Client: The target is an acyl carrier protein from Xanthocytophaga: MNIINEKLRHILIDFEIDDRLIPDEALFSDDLGIPYRKIIKLSKRIEKGFSVKAPVSPQHNWNSIADIRNYLYTHIHYSESDC

My starting antibody Fv is: VH: QVQLTESGPGLVAPSQSLSITCTVSGFSLTTNAVHWVRQPPGKGLEWLVVIIGPDSAFYNSALKSRLSISKDNSKSQVFLKMNSLQTDDTAMYYCARLAGDVYWGQGTTLTVSS VL: DIELTQSPATLSVTPGDSVSLSCRASQSVEDDLHWYQQKSHESPRLLIKYADELESGIPSRFSGSGSGTDFTLSINSVETEDFGMYFCQQGETLPRTFGGGTKLEIK

Predicted complex (target, then binder):
Amino acid sequence: MNIINEKLRHILIDFEIDDRLIPDEALFSDDLGIPYRKIIKLSKRIEKGFSVKAPVSPQHNWNSIADIRNYLYTHIHYSESDC
Amino acid sequence: QVQLTESGPGLVAPSQSLSITCTVSGFSLTTNAVHWVRQPPGKGLEWLVVIIGPDSAFYNSALKSRLSISKDNSKSQVFLKMNSLQTDDTAMYYCARLAGDVYWGQGTTLTVSS
Amino acid sequence: DIELTQSPATLSVTPGDSVSLSCRASQSVEDDLHWYQQKSHESPRLLIKYADELESGIPSRFSGSGSGTDFTLSINSVETEDFGMYFCQQGETLPRTFGGGTKLEIK
Repeated sequence: MNIINEKLRHILIDFEIDDRLIPDEALFSDDLGIPYRKIIKLSKRIEKGFSVKAPVSPQHNWNSIADIRNYLYTHIHYSESDC
Repeated sequence: QVQLTESGPGLVAPSQSLSITCTVSGFSLTTNAVHWVRQPPGKGLEWLVVIIGPDSAFYNSALKSRLSISKDNSKSQVFLKMNSLQTDDTAMYYCARLAGDVYWGQGTTLTVSS
Repeated sequence: DIELTQSPATLSVTPGDSVSLSCRASQSVEDDLHWYQQKSHESPRLLIKYADELESGIPSRFSGSGSGTDFTLSINSVETEDFGMYFCQQGETLPRTFGGGTKLEIK
């Protein structure tokens, strides 16, 4: 839990996003004005950093911090020994 | 419209500290990062620091021990401090927005001389 | 830190010539490479963003190409207002870094 959130925060900082200041539900494009090319780069960085693959369905795209955090929670088996 | 304006002391003696201010308009410092970049006379651009949030800053590692950055969101101001100035810190100092749309201030000159 | 190496350091041309400026990154920056023009006593001016996107208001004689580590800024038919310094900048990781610049000067 803390490990996932800590790692996500370090990745977001490279994209000039502080998840403590930005609501998780804020949309990268519509609310934050982040260019589409940057959103794609962020997705790739998340995939690499967590060894996951971003959803390929339009209904499950990563459009917000909430989308990414919820996906990581669901797809990464987190244990207390990994803290 | 988006605007960034630097202000600073102009001339300082070696071993003193620099304090320069970037005043911004047309965007919020709460959601937008501000960068500092310097350029010695006749030389290239050197990135110094970005401030993303009140406690979120990332520094040029070569200068980290001498730099600090802060901001006041209500005044729309970013503050850069550099300690232990030397003559090779003489440069034009810019504040800038470098993500999404790009905006640079006009720069403020710092001369470090006896 | 990602080092950006620009070449040549100086490029002497006659107006009307077409030129290419090179920027090489020490590790992949994917397409997060941006080109600036800087004239004497002015702030940098963004020309090309994300390797190949022309910034609004920039003449179409400017273009960019490349990805990963090797990038090119091209100017078709250089005009007298184009003389000055050109810098590349990467936005892939912190710290952001700039190339050392290419001076475009009249022959």

How does it sit?

Consultant: All structures and outcomes here are computed predictions, untested by experiment. H: and L: mark the heavy and light chains, each numbered sequentially; target residues have no prefix.

The heavy chain meets I13, E16 and L21, with H:H35 hydrogen-bonding to E16. Acidic light-chain residues face the basic R37, K38 and K41.

Client: The first candidate is L:D31->R, replacing a CDR-L1 aspartate that forms salt bridges with R37 and K41. Tell me plainly whether it helps or harms binding.

Consultant: It harms predicted binding. Arginine puts positive charge near R37, and neighbouring L:E30 loses its bridge to K41. Repulsion is the likely cause.

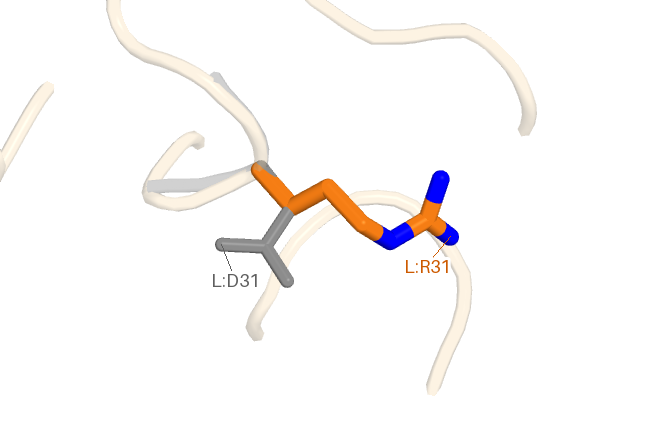
L:D31->R is overlaid on the new pose, old side chain gray and new orange, with no target residue (blue elsewhere) close enough to draw. Throughout, dashed lines are the polar contacts of just the one model drawn; the text counts only contacts that most of the models share.

Client: In CDR-L2, L:E53 also pairs with R37. Should L:E53->R be considered a gain-of-binding variant?

Consultant: No, it is predicted to be neutral. Like charges meet again and L:D52 loses its R37 bridge, so the contacts don't explain this tolerance.

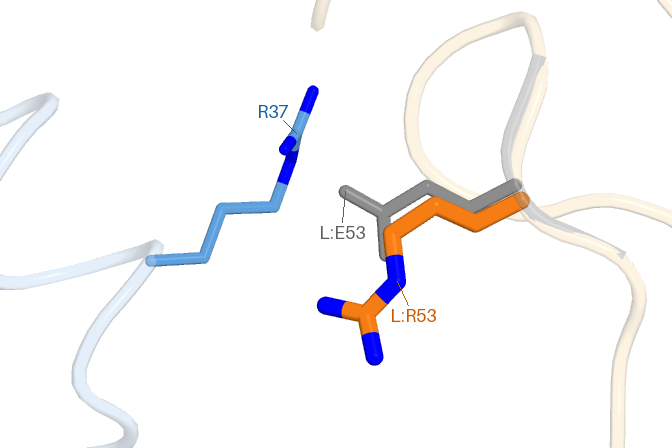
L:E53->R is overlaid on the new pose beside R37.

Client: H:A99 in CDR-H3 only grazes E16. How does binding shift, if at all, with H:A99->L?

Consultant: It shifts upward in the prediction, making this the current lead. Leucine rests against E16 and K38, probably filling space along their aliphatic stems, and H:F58 gains contact with I13.

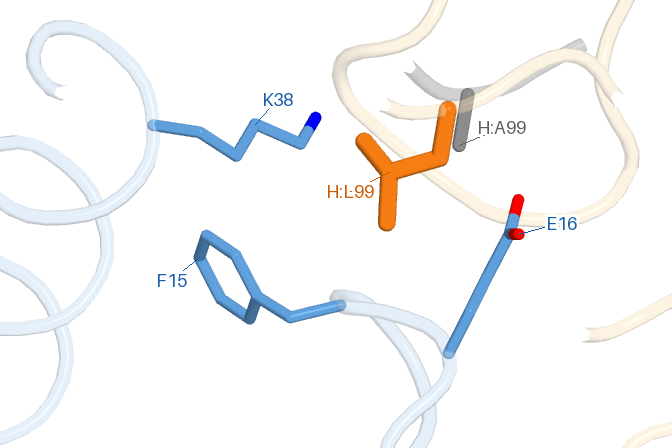
H:A99->L is shown with F15, E16 and K38.

Client: H:I52 in CDR-H2 lies against I13 and E16. Does H:I52->D help or harm?

Consultant: It harms predicted binding greatly. No reliable pose emerges, but trading hydrophobic packing for a negative charge beside E16 is plausibly costly.

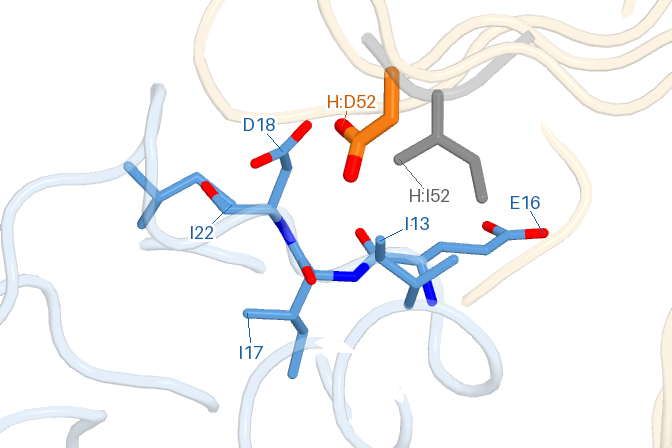
H:I52->D is shown with I13, E16, I17, D18 and I22.

Client: L:V29 in CDR-L1 hardly reaches K41. Is L:V29->D a gain?

Consultant: No, modelled binding is about the same. Aspartate also just brushes K41, apparently too poorly placed to pair with it.

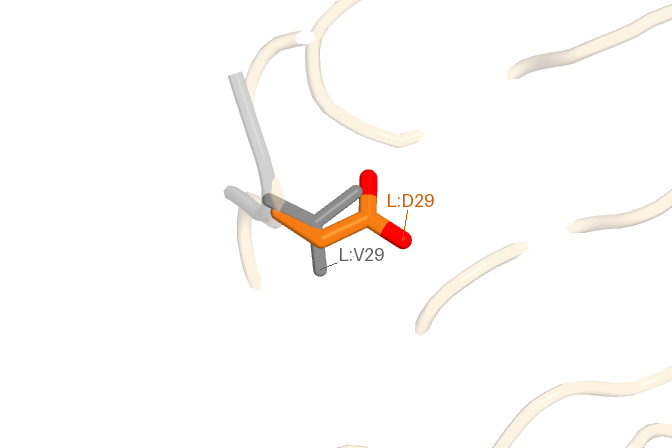
L:V29->D is shown with no target residue close enough to draw.

Client: H:F58 in CDR-H2 now contacts I13. How does binding shift with H:F58->L?

Consultant: It isn't expected to shift appreciably. The I13 contact goes, as does the bridge from L:D52 to R37, suggesting that neither is essential.

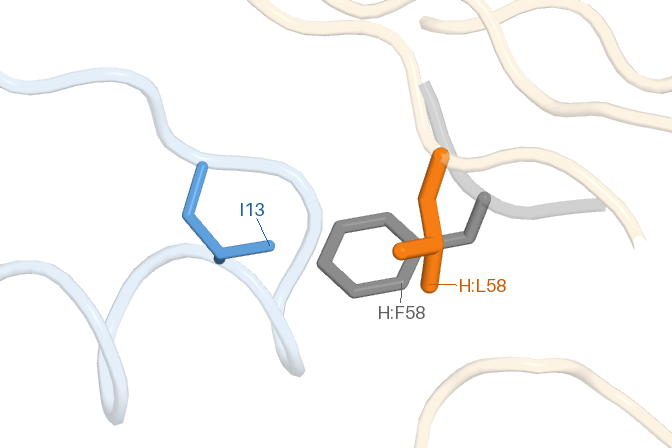
H:F58->L is shown with I13.

Client: L:Y50 in CDR-L2 lies against P35, R37 and K38, with a backbone hydrogen bond to R37. Does L:Y50->R help or harm?

Consultant: It harms computed binding. Arginine sits near R37, while L:D32 and L:G91 lose their bonds to K38. This basic patch probably suits a neutral ring better than another positive charge.

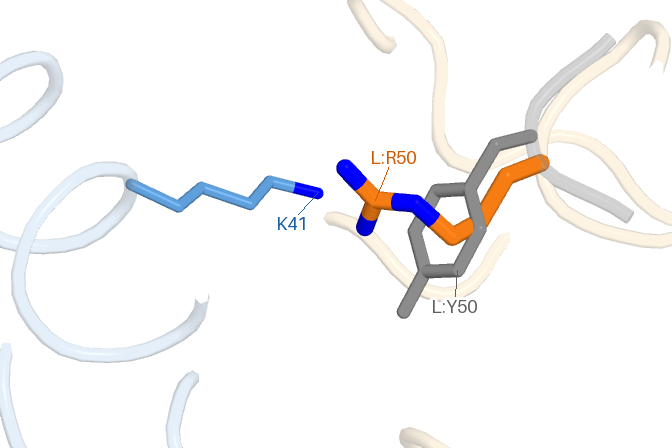
L:Y50->R is overlaid on the new pose, with K41 drawn.

Client: H:P54 in CDR-H2 touches L21. Should H:P54->L count as a gain?

Consultant: Yes, a large predicted gain, and it joins H:A99->L in the current lead. Leucine covers R20 and L21 and makes a backbone hydrogen bond to D18, although H:S56 loses its own bond there. Replacing proline frees a backbone amide, which may matter alongside the added packing.

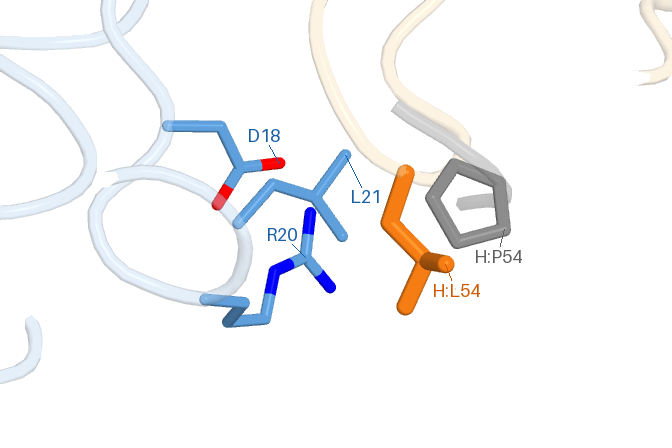
H:P54->L is shown with D18, R20 and L21.

Client: H:T30 in CDR-H1 contacts L21, and L:D31 bridges R37 and K41. How does binding shift with H:T30->N/L:D31->Y?

Consultant: It hardly shifts in the model. Asparagine keeps the L21 contact, while tyrosine only skims R37. The two bridges seem dispensable, unless the substitutions offset each other.

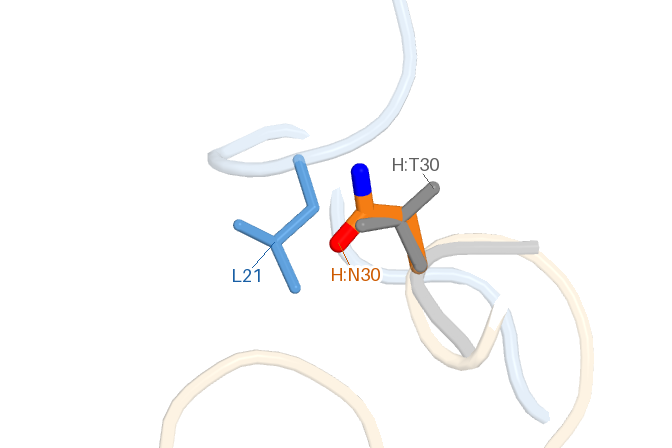
H:T30->N is shown with L21.

Client: H:L99 sits against E16 and K38. Tell me plainly whether H:L99->D helps or harms.

Consultant: It harms predicted binding severely. Aspartate still touches E16 but probably repels it, and K38 loses contacts with this position, L:D32 and L:Y50.

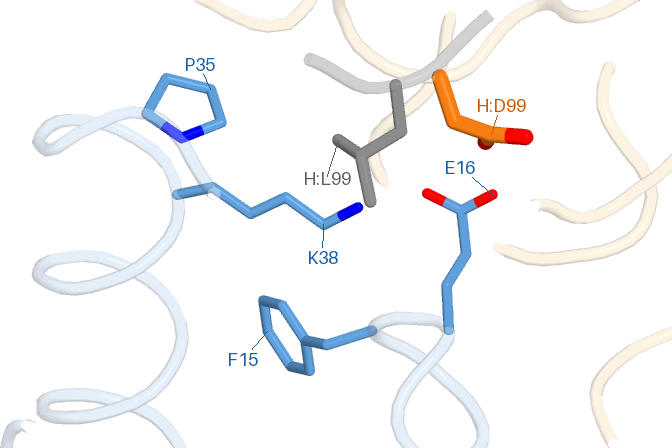
H:L99->D is shown with F15, E16, P35 and K38.

Client: H:T31 in CDR-H1 meets I22 and L32, while L:L94 in CDR-L3 now has no stable contact. Is H:T31->I/L:L94->F a gain-of-binding variant?

Consultant: Yes, it gains predicted binding, and both substitutions enter the current lead. Isoleucine keeps the same hydrophobic partners, phenylalanine lies against D14, and H:S56 regains a hydrogen bond to R20. Better nonpolar packing is plausible, but neither substitution can be credited alone.

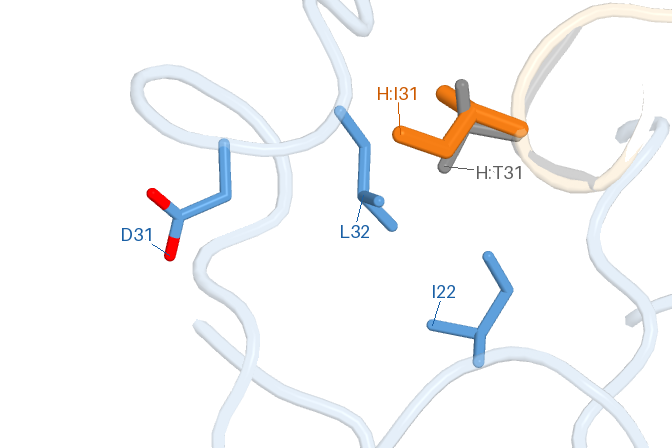
H:T31->I is shown with the target's I22, D31 and L32.

Client: L:D52 in CDR-L2 pairs with R37. Could you tell me how binding shifts with L:D52->V?

Consultant: Computed binding stays about level. Valine scarcely reaches R37, and L:Y50 loses its hydrogen bond there. Other acids around R37 may make this bridge redundant.

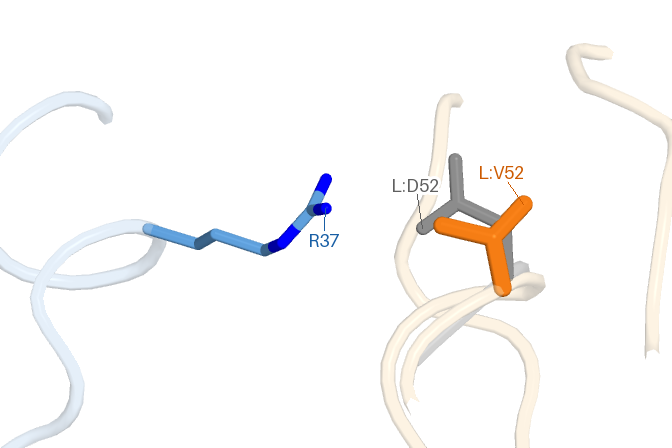
L:D52->V is shown with R37.

Client: H:F58 rests on I13, and L:F94 on D14. Does H:F58->Y/L:F94->I help or harm?

Consultant: It harms modelled binding greatly. Tyrosine retains I13, isoleucine only grazes I13 and D14, and packing is lost between H:S56 and I13 and between H:L99 and P35. The missing ring, the added hydroxyl or both could be responsible.

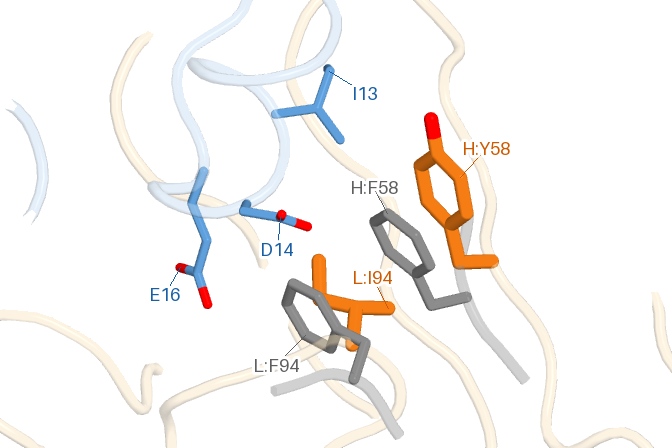
H:F58->Y/L:F94->I is shown with I13, D14 and E16.

Client: H:I52 contacts I13 and E16, while L:D32 in CDR-L1 bridges K38 and touches K41. Is H:I52->S/L:D32->S a gain?

Consultant: No, predicted binding falls sharply, with no trustworthy pose to inspect. Two small serines presumably give up both packing and charge pairing, though their effects can't be separated.

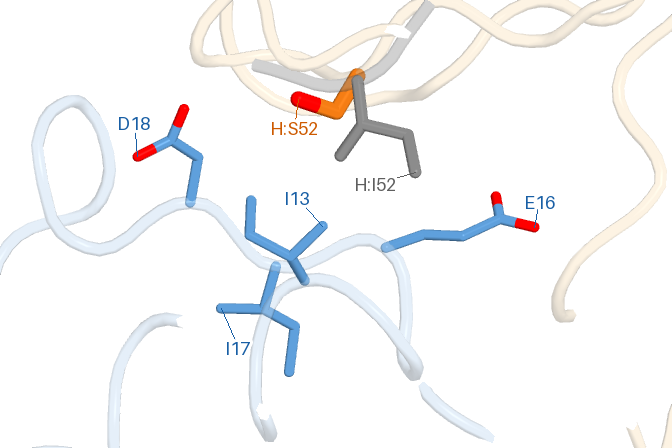
H:I52->S is laid onto the earlier design's pose beside I13, E16, I17 and D18.

Client: H:G53 in CDR-H2 skims D18 and L21, and L:Y50 covers P35, R37 and K38. How does binding shift with H:G53->A/L:Y50->D?

Consultant: It shifts far downward in the prediction, despite new bridges from aspartate to K38 and K41. Alanine hardly touches L21, H:T30 loses that residue, and H:L54 loses its D18 bond. A disturbed heavy-chain loop, the lost ring or both may outweigh the bridges.

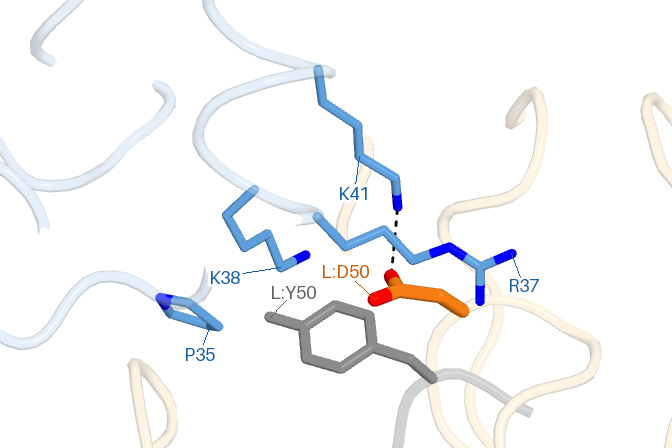
L:Y50->D is shown with P35, R37, K38 and K41.

Client: H:D55 in CDR-H2 forms a salt bridge with R20. Does H:D55->S help or harm?

Consultant: Neither, really, as modelled. Serine makes no lasting contact, so that bridge seems to add little.

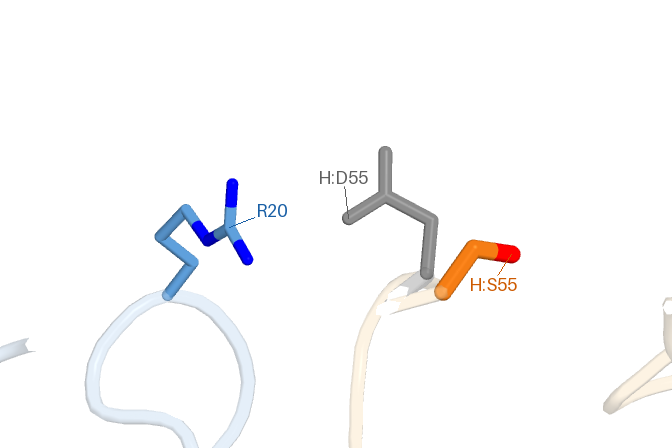
H:D55->S is shown with R20.

Client: Is H:G53->R, at the glycine that skims D18 and L21, a gain?

Consultant: No, a large loss of binding is predicted. Arginine reaches L21, but H:T30 loses it, and H:L54 loses both its D18 bond and its R20 packing. The resemblance to the alanine-containing candidate suggests that this loop needs glycine's small size or flexibility.

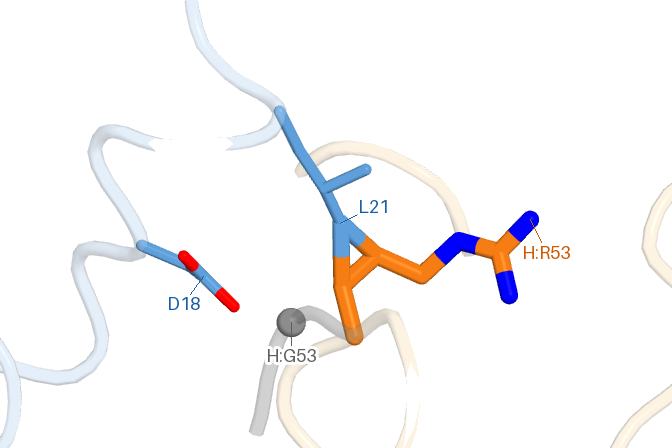
H:G53->R is shown with D18 and L21.

Client: Which design comes out best overall?

Consultant: The one carrying H:T31->I/H:P54->L/H:A99->L/L:L94->F, predicted to bind far better than the start, with a confidently modelled interface: VH: QVQLTESGPGLVAPSQSLSITCTVSGFSLTINAVHWVRQPPGKGLEWLVVIIGLDSAFYNSALKSRLSISKDNSKSQVFLKMNSLQTDDTAMYYCARLLGDVYWGQGTTLTVSS VL: DIELTQSPATLSVTPGDSVSLSCRASQSVEDDLHWYQQKSHESPRLLIKYADELESGIPSRFSGSGSGTDFTLSINSVETEDFGMYFCQQGETFPRTFGGGTKLEIK

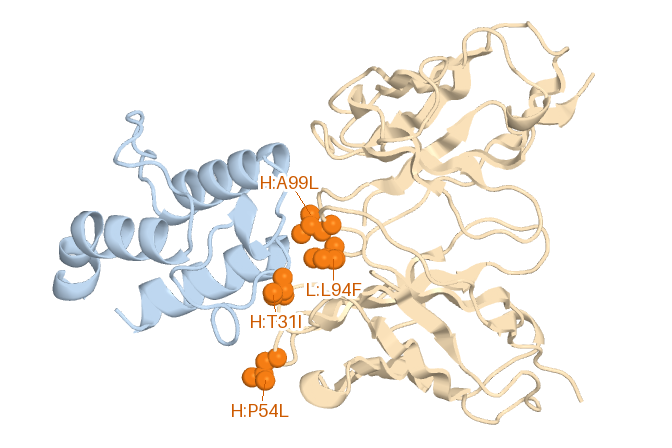
The final complex shows the target in pale blue and the binder in pale orange, with side chains changed from the start as orange spheres.

Client: What does this target want from a binder?

Consultant: The predictions favor hydrophobic packing from the heavy chain: H:I52 on I13 and E16, H:L54 on R20 and L21 with its backbone bond to D18, and H:L99 against E16, P35 and K38. H:I31 and L:F94 are favored as a pair. H:H35 and L:R96 supply polar partners for E16, though neither is varied here.

Around R37, K38 and K41, they favor the aromatic L:Y50 amid acidic residues. Several individual salt bridges appear expendable, and adding more guarantees nothing. They argue for keeping glycine at H:53, and for avoiding aspartate at H:52 or H:99 and arginine at L:31 or L:50.